Nanobody variants against a Paenibacillaceae phage portal protein

The target is a phage portal protein from Paenibacillaceae, possibly one domain of it: MANKDRDVKLTLEALIAKKADKEAARNRSEDMYIESLDGSITVTAPNRSIFYKAVDMAEDTLESQVYSNMFLVYNAVSLFRNQELLEAYEVVDNVEIVDRLLTVAEIKEVANKVMVLGGFSKPEEVQEEIKN

The starting nanobody, numbered sequentially along its chain, is: EVQLVESGGGLVQPGGSLTLSCAASGFPVNSIFMAWYRQAPGKKRELVAGITFAGNTTYMDSVKGRFTISRDNAKNSVYLQMNSLRAEDTAVYYCARVEYDEDLGRFTFHWGQGTLVTVSS

Folding the sequences together gives this model.
């Protein structure tokens, strides 16, 4: 990010050329091994609205925070959104499939990955300076 | 110590504009997700707009196209430009620092005291 050329004036051609970059950023994915399932899933960064909804869901209760993580995971794992799977587990709230398939610890680990893939968690250590 | 101080609220007519400011101390505003929330009487506090450390912005549907979140890293401040204000925008507006704590697996919040916006003729 620090290496961006801030003085470049945008043209129509430059914006069109950025389409592939923007599409690649939206499609960030990583495979994760899930111990309780003895297999790997593909985790893909969801669109930005999903992250904002997750923040909006997160209240001061543990239950709301866990549900927010389940929401992130549900929207990031296309396998979990498969209609045949959802019907087989007879879920009423589709997001609850995540709790049926993963342990609480696994939900946290996958949600952490979703936050990194979506660019909402910093890739570096927190650098806070206390200013008086 | 993390502190957030909002200002800029007031009484405005429908169709009018206001700019809210949030002066932050104890951390750089470009290091974390910063947001504006609002709370109308009898309603839950709701996310209005947010800006990520990378500069990506989001808005609730009802304000999209009318409100703009921005930040000034040199002044360590976040702003909410509110245009085409409506009576439904009447609320106390809160600046928030929103952090995702990977160890806890949860969002944590630091709030300002709030600034009242009243849209009335």
């Amino acid at each position: 990010m620090a290496n961006k050329d801030r003085d470049v004036k945008l043209t129509l051609e430059a914006l069109i050329a950025k389409k592939a970059d923007k599409e690649a950023a939206r499609n960030r994915s990583e495979d994760m091994y899930i111990e309780s399932l003895d297999g790997s899933i593909t985790v893909t960064a969801p669109n930005r609205s999903i992250f904002y909804k997750a923040v909006d869901m997160a209240e001061d209760t543990l239950e709301s925070q866990v549900y927010s993580n389940m929401f992130l995971v549900y929207n990031a794992v296309s396998l979990f959104r498969n209609q045949e799977l959802l019907e087989a587990y007879e879920v009423v709230d589709n997001v609850e499939i995540v709790d049926r398939l993963l342990t609480v610890a696994e939900i946290k680990e996958v949600a952490n990955k979703v936050m990194v893939l979506g660019g909402f968690s910093k890739p570096e250590e927190v650098q806070e300076e206390i200013k008086n | 110590e993390v502190q957030l101080v909002e200002s800029g609220g007031g009484l405005v007519q429908p169709g009018g504009s206001l700019t809210l400011s949030c002066a932050a101390s104890g951390f750089p505003v470009n290091s974390i997700f910063m947001a504006w929330y609002r709370q109308a009487p009898g309603k839950k506090r709701e996310l209005v707009a947010g800006i990520t450390f990378a500069g990506n912005t989001t808005y609730m549907d009802s304000v999209k196209g009318r409100f703009t979140i921005s930040r000034d890293n040199a002044k360590n401040s976040v702003y909410l430009q509110m245009n085409s204000l409506r009576a439904e925008d009447t609320a106390v507006y809160y600046c928030a620092r929103v952090e995702y704590d990977e160890d806890l697996g949860r969002f944590t919040f630091h709030w300002g005291q709030g600034t009242l916006v009243t849209v009335s003729s």

All structures and effects on binding described here are computed, not measured.

Trial 1 makes the edit P28D in the binder's CDR1 loop, where Pro28 has no lasting contact with the target. Would dropping P28D from the panel mean missing a better binder?

Prediction: No, it binds about the same. Asp28 makes no lasting contact either, which probably explains why the added charge matters so little. The starting sequence remains the working design, the one on which the next edit is made.

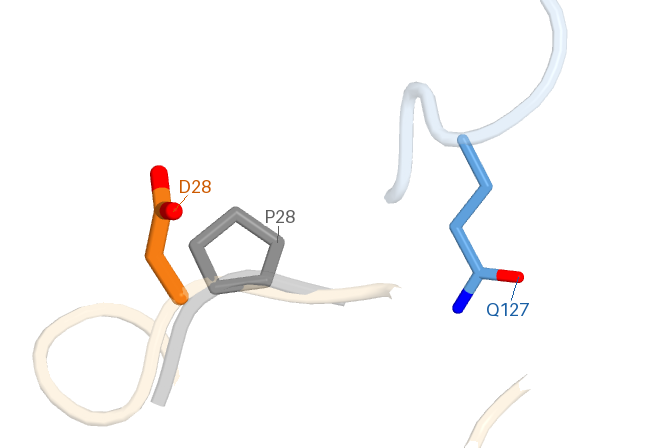
P28D is shown with target Gln127, with the old side chain in gray, the new one in orange and the target in blue. Only one of the repeated predictions is pictured each time, with dashes for its possible hydrogen bonds; the text follows the consensus of the predictions, so the two can differ.

Trial 2 makes G105Q in CDR3, where binder Gly105 forms a backbone hydrogen bond with target Asn69. Would this variant be a stronger or a weaker candidate for binding?

Prediction: Much weaker, it seems. The variant cannot be placed reliably on the target, so its contacts are unknown. Glycine may be needed because it fits tight spaces and allows backbone angles that other residues resist. Gly105 stays.

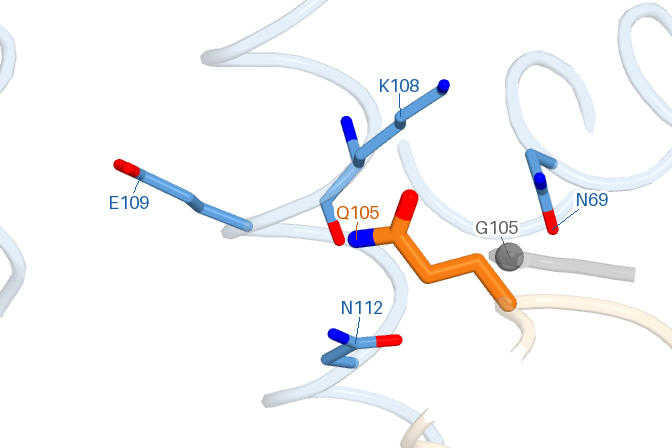
G105Q is shown with target Asn69, Lys108, Glu109 and Asn112.

Trial 3 makes Y100D in CDR3. Binder Tyr100 hydrogen-bonds to target Asn69 and Asn112 and lies against Asn112 and Met115. Is binding up, down or flat after Y100D?

Prediction: Down, by a wide margin. No dependable bound arrangement emerges. Aspartate is short and charged, so it probably can neither cover the methionine nor reach the same polar partners. The edit is discarded.

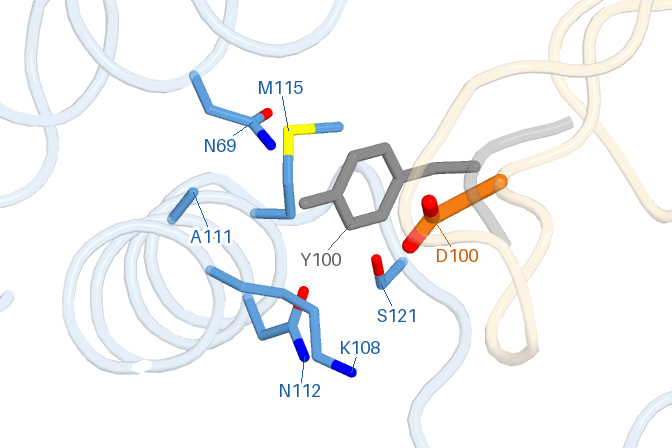
Y100D is laid onto the earlier design's pose, with target Asn69, Asn112 and Met115 among the residues drawn.

Trial 4 makes T58D in CDR2, where binder Thr58 rests against target Tyr52. Does T58D do anything to binding at all?

Prediction: Yes, it strengthens it greatly. Asp58 still lies against target Tyr52 and adds a backbone hydrogen bond with it. One possible reason is that removing threonine, which branches close to the main chain, lets this stretch settle better against the target helix. T58D enters the working design.

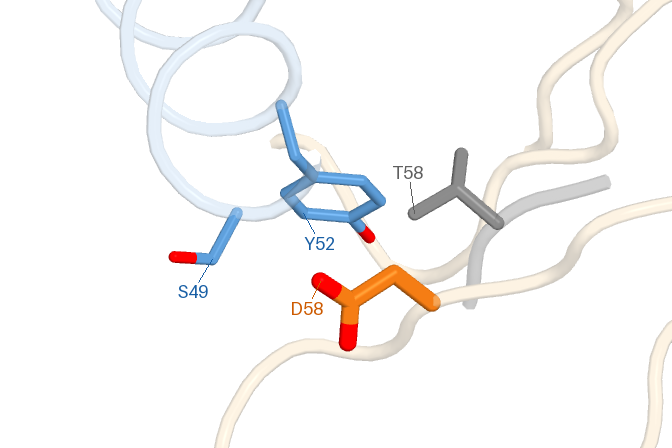
T58D is shown with target Ser49 and Tyr52.

Trial 5 makes D58M, replacing the binder aspartate that touches target Tyr52 and shares a backbone hydrogen bond with it. Is D58M expected to increase affinity?

Prediction: No, little change is expected. Met58 lacks that bond but touches target Phe51 and Tyr52. Elsewhere, binder Leu47 gains a backbone hydrogen bond with target Tyr52, binder Phe53 gains contact with target Phe120 and Ser121, and binder Phe107 loses target Ala54. Since methionine serves as well as aspartate, the gain over threonine probably does not depend on charge. Asp58 stays.

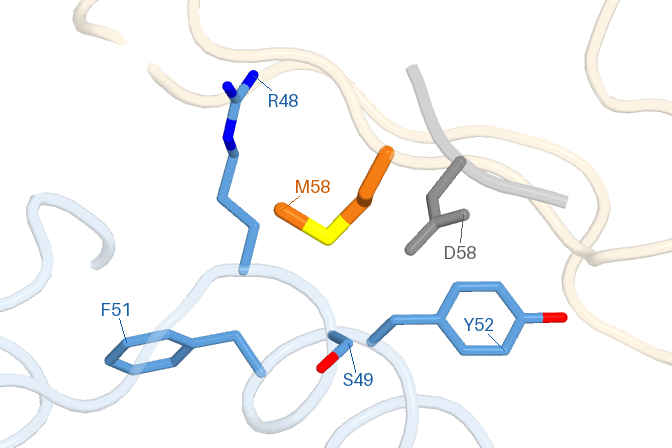
D58M is shown with target Arg48, Ser49, Phe51 and Tyr52.

Trial 6 combines N56D in CDR2 with E102D in CDR3. Binder Asn56 leans on target Arg48. Binder Glu102 touches target Asn112, forms a backbone hydrogen bond with it, and also hydrogen-bonds to target Ser121. Would leaving out this pair mean missing a better binder?

Prediction: No, binding is about the same. Binder Asp56 adds a salt bridge with target Arg48, while the shorter Asp102 keeps target Asn112 but loses the bond to Ser121. The effects may cancel, or both may be small. Neither edit is kept.

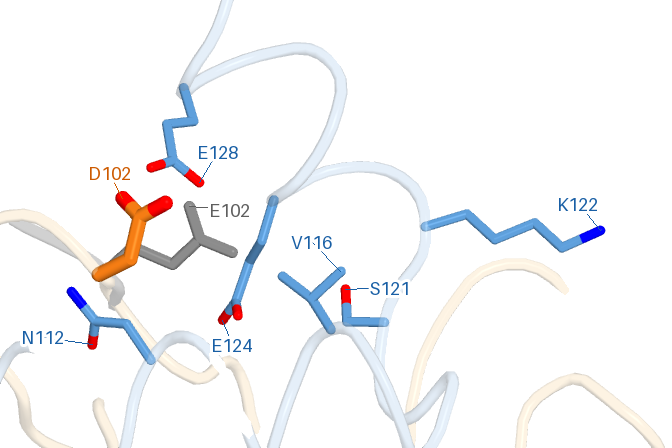
E102D is shown with target Asn112, Val116, Ser121 and Lys122.

Trial 7 makes N56Q, lengthening the binder amide that sits against target Arg48. Would this be a stronger or a weaker candidate?

Prediction: Neither; it seems equivalent. Gln56 only grazes the arginine, and binder Phe53 picks up target Phe120. Close contact at position 56 appears to count for little. The working design is unchanged.

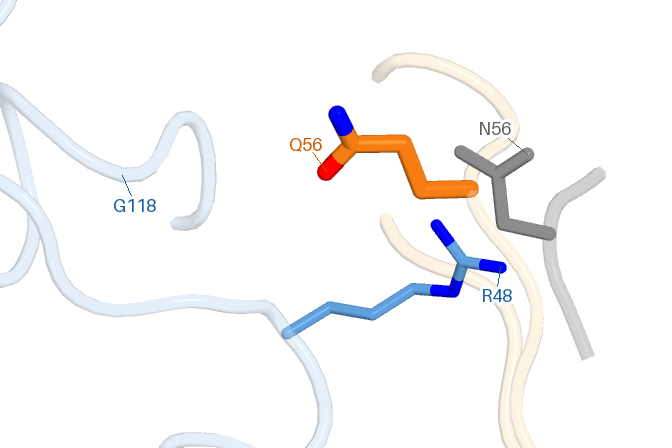
N56Q is shown with target Arg48 and Gly118.

Trial 8 makes E102L. Binder Glu102 has its packing and backbone bond with target Asn112, plus its hydrogen bond to target Ser121. Does binding go up, go down or stay flat?

Prediction: Up. Leu102 preserves the backbone bond and nestles against target Asn112, Val116 and Ser121, while binder Phe53 gains target Phe120. A nonpolar side chain likely suits the surface around the valine well enough to outweigh the lost hydrogen bond. E102L joins T58D in the working design.

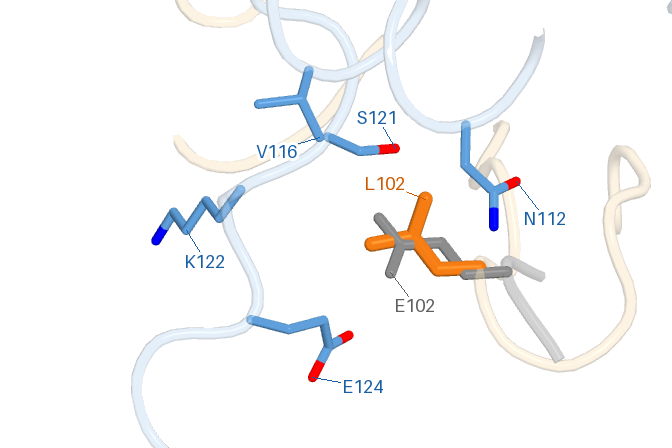
E102L is shown with target Asn112, Val116, Ser121 and Glu124.

Trial 9 pairs N30S in CDR1 with D58N in CDR2. Binder Asn30 has no persistent partner on the target, and binder Asp58 lies against target Tyr52. Does the pair affect binding at all?

Prediction: Not really, it is neutral. Ser30 also lacks a partner, and Asn58 keeps the tyrosine contact. This again suggests that position 58 does not need a negative charge. Neither edit is carried forward.

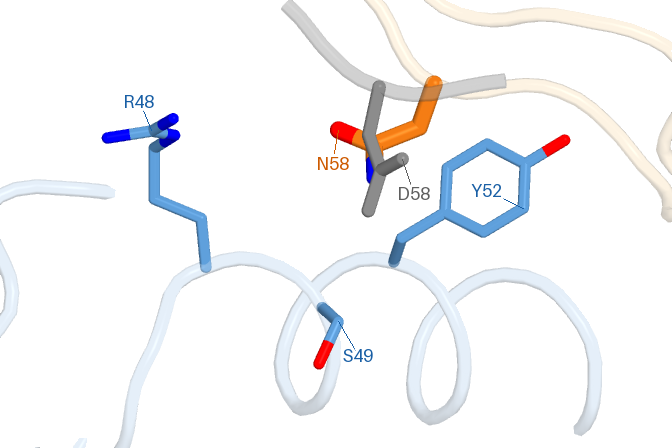
D58N is shown with target Arg48, Ser49 and Tyr52.

Trial 10 combines A54F in CDR2 with Y100T in CDR3. Binder Ala54 makes no regular target contact, while binder Tyr100 hydrogen-bonds to target Asn69 and covers Asn112 and Met115. Are these edits expected to increase affinity?

Prediction: No, a large decrease is expected. The modelled complex is too uncertain to read for contacts. Loss of the tyrosine is a plausible cause, given Y100D, but the bulky Phe54 could also contribute. Both edits are discarded.

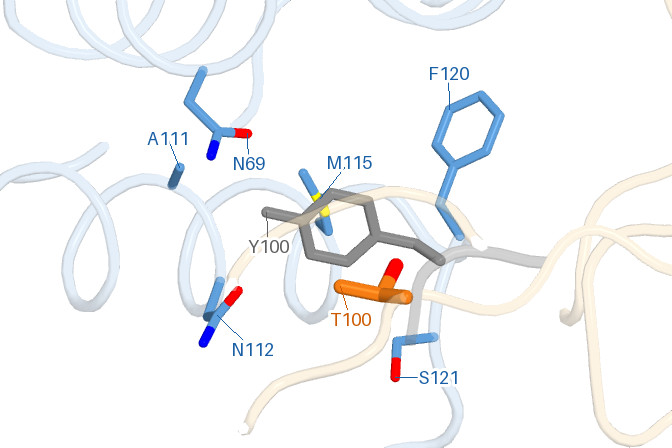
Y100T is shown with target Asn69, Asn112, Met115 and Phe120.

Trial 11 makes F53G in CDR2 and F107Y in CDR3. Binder Phe53 rests on target Gly119 and Phe120. Binder Phe107 sits among target Ala54, Val55, Ala58, Leu72, Met115 and Phe120, with a backbone hydrogen bond to Gln65. Would dropping this variant mean missing a better binder?

Prediction: No, drop it; binding declines. Gly53 loses the contacts with the target loop. Tyr107 keeps the backbone bond and most of its neighbors, but gives up target Leu72 and Phe120 and leans on Gln65. Its hydroxyl may be unwelcome in so nonpolar a pocket, though the two edits cannot be judged separately.

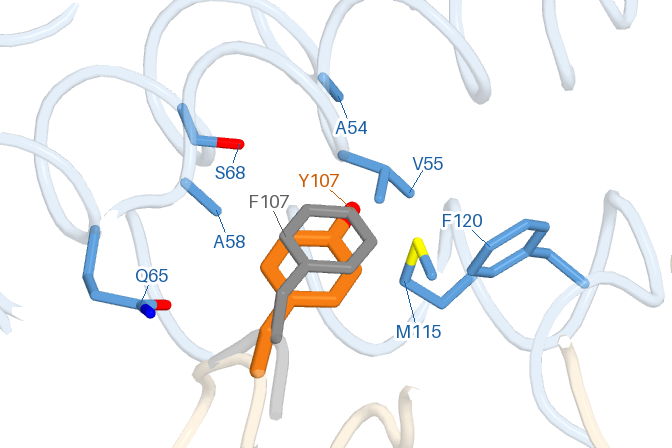
F107Y is shown with target Ala54, Val55, Ala58, Gln65, Met115 and Phe120.

Trial 12 makes F107E alone, replacing the binder ring that occupies that pocket between target Val55, Leu72 and Met115. Is this a stronger or a weaker candidate?

Prediction: Far weaker, it seems. No trustworthy binding position is found. Glutamate would remove the ring's broad surface and put a charge among nonpolar side chains, which is probably very costly. Phe107 stays.

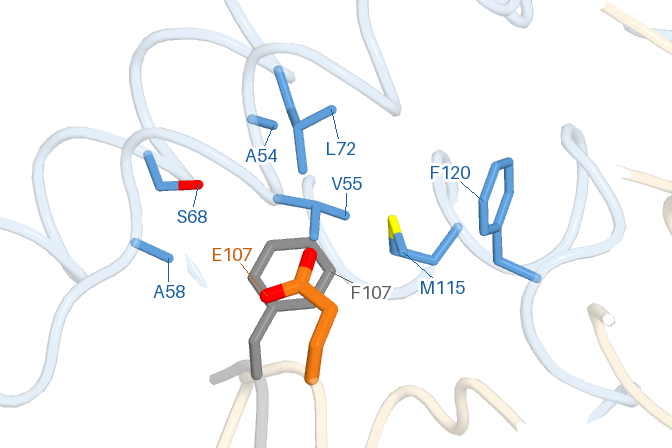
F107E is shown with target Val55, Ala58, Leu72, Met115 and Phe120.

Trial 13 makes Y100H and R106L, both in CDR3. Binder Tyr100 bonds to target Asn69 and lies over Asn112 and Met115, and binder Arg106 touches target Gln65. Is binding up, down or flat after these edits?

Prediction: Down. His100 still meets target Asn112 and Met115 but loses the hydrogen bond to Asn69, while Leu106 retains target Gln65. The missing bond is a likely explanation, although a cost from removing the arginine cannot be excluded. Neither edit is kept.

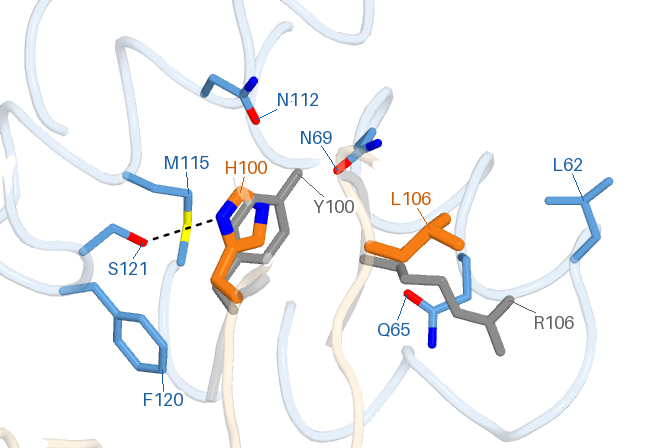
Y100H and R106L are shown with target Leu62, Gln65, Asn69, Asn112 and Met115.

Trial 14 makes L102D. Binder Leu102 contacts target Asn112, Val116 and Ser121 and has a backbone hydrogen bond with Asn112. Does L102D do anything to binding?

Prediction: Yes, it weakens it. Asp102 holds on to target Asn112 but loses Val116 and Ser121, and a new contact between binder Tyr100 and target Phe120 does not make up the difference. This supports the idea that the patch prefers a nonpolar group to an acid. Leu102 stays.

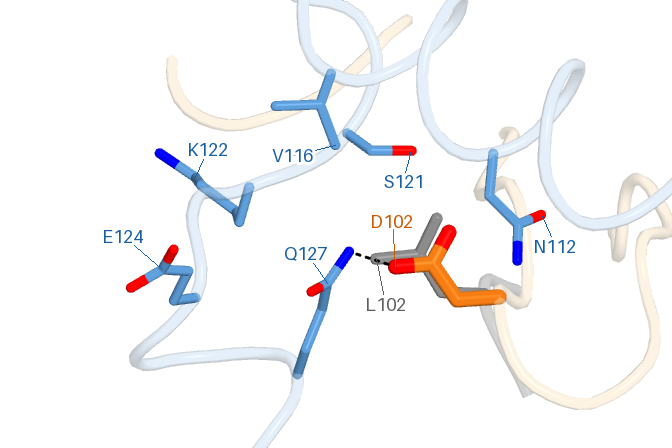
L102D is shown with target Asn112, Val116, Ser121 and Glu124.

Trial 15 combines F33Y in CDR1 with F53L in CDR2. Binder Phe33 touches target Phe120, and binder Phe53 touches target Gly119 and Phe120. Is the pair expected to increase affinity?

Prediction: Yes, an increase is expected. Tyr33 reaches target Val55 as well as Phe120, while Leu53 only brushes target Gly119, Phe120 and Lys122. Binder Thr52 and Asp58 now meet target Arg48, with Asp58 forming a salt bridge. The loops may be seating better as a whole, but neither edit can take the credit alone. Both enter the working design.

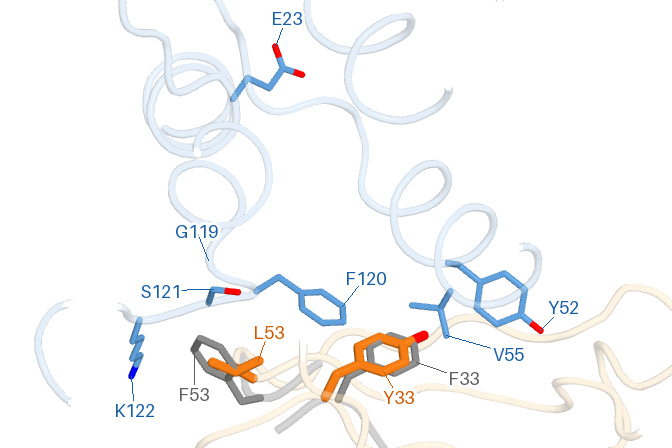
F33Y and F53L are shown with target Tyr52, Val55, Gly119, Phe120 and Lys122.

Trial 16 makes L53T and T57A in CDR2. Binder Leu53 skims target Gly119, Phe120 and Lys122, and binder Thr57 has only a glancing contact with target Arg48. Would setting this pair aside mean missing a better binder?

Prediction: No, it binds about the same. Thr53 has no sustained contact, and Ala57 still just reaches the arginine. Both positions seem peripheral in this design. Neither edit is kept.

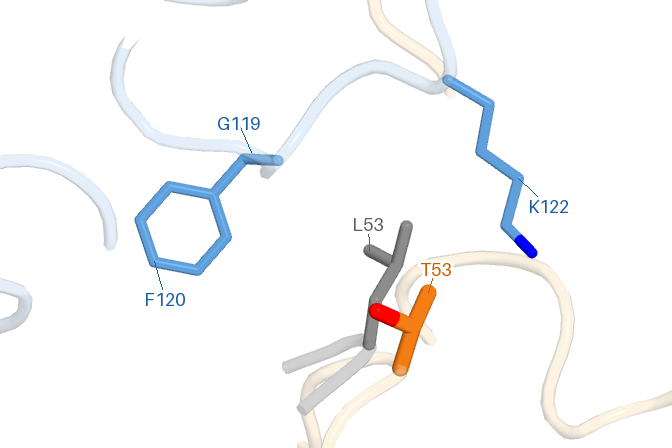
L53T is shown with target Gly119, Phe120 and Lys122.

The best design overall carries F33Y, F53L, T58D and E102L, and is predicted to bind far better than the starting nanobody: EVQLVESGGGLVQPGGSLTLSCAASGFPVNSIYMAWYRQAPGKKRELVAGITLAGNTDYMDSVKGRFTISRDNAKNSVYLQMNSLRAEDTAVYYCARVEYDLDLGRFTFHWGQGTLVTVSS

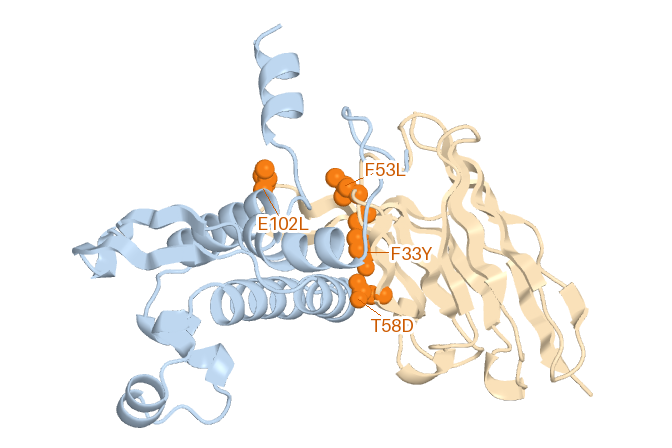
The whole final complex is shown with the target in pale blue, the binder in pale orange and the side chains that differ from the start as orange spheres.

For this target, the predictions favor a binder anchored by CDR3. Binder Phe107 fills the nonpolar pocket formed by target Ala54, Val55, Ala58, Leu72, Met115 and Phe120. Position 100 does best with tyrosine, which covers target Met115 and hydrogen-bonds to Asn69. Position 105 is best left as glycine, and position 102 favors leucine over either acid beside target Val116.

Outside CDR3, the predictions favor aspartate, methionine or asparagine over threonine at binder position 58, next to target Tyr52. They also favor binder Tyr33 and Leu53, tested only as a pair, with the tyrosine lying against target Val55 and Phe120. The framework adds contacts that no edit tests, including a salt bridge from binder Lys44 to target Glu59 and the packing of binder Leu47 against target Tyr52, Val55 and Asp56. Binder positions 28, 30, 56 and 57 tolerate the edits tried, as does Leu53 when it becomes threonine.

The predictions argue most strongly against an acid at binder position 107, a short polar residue at 100 and glutamine at 105. They also disfavor an acid at 102, and the pairs F53G with F107Y and Y100H with R106L.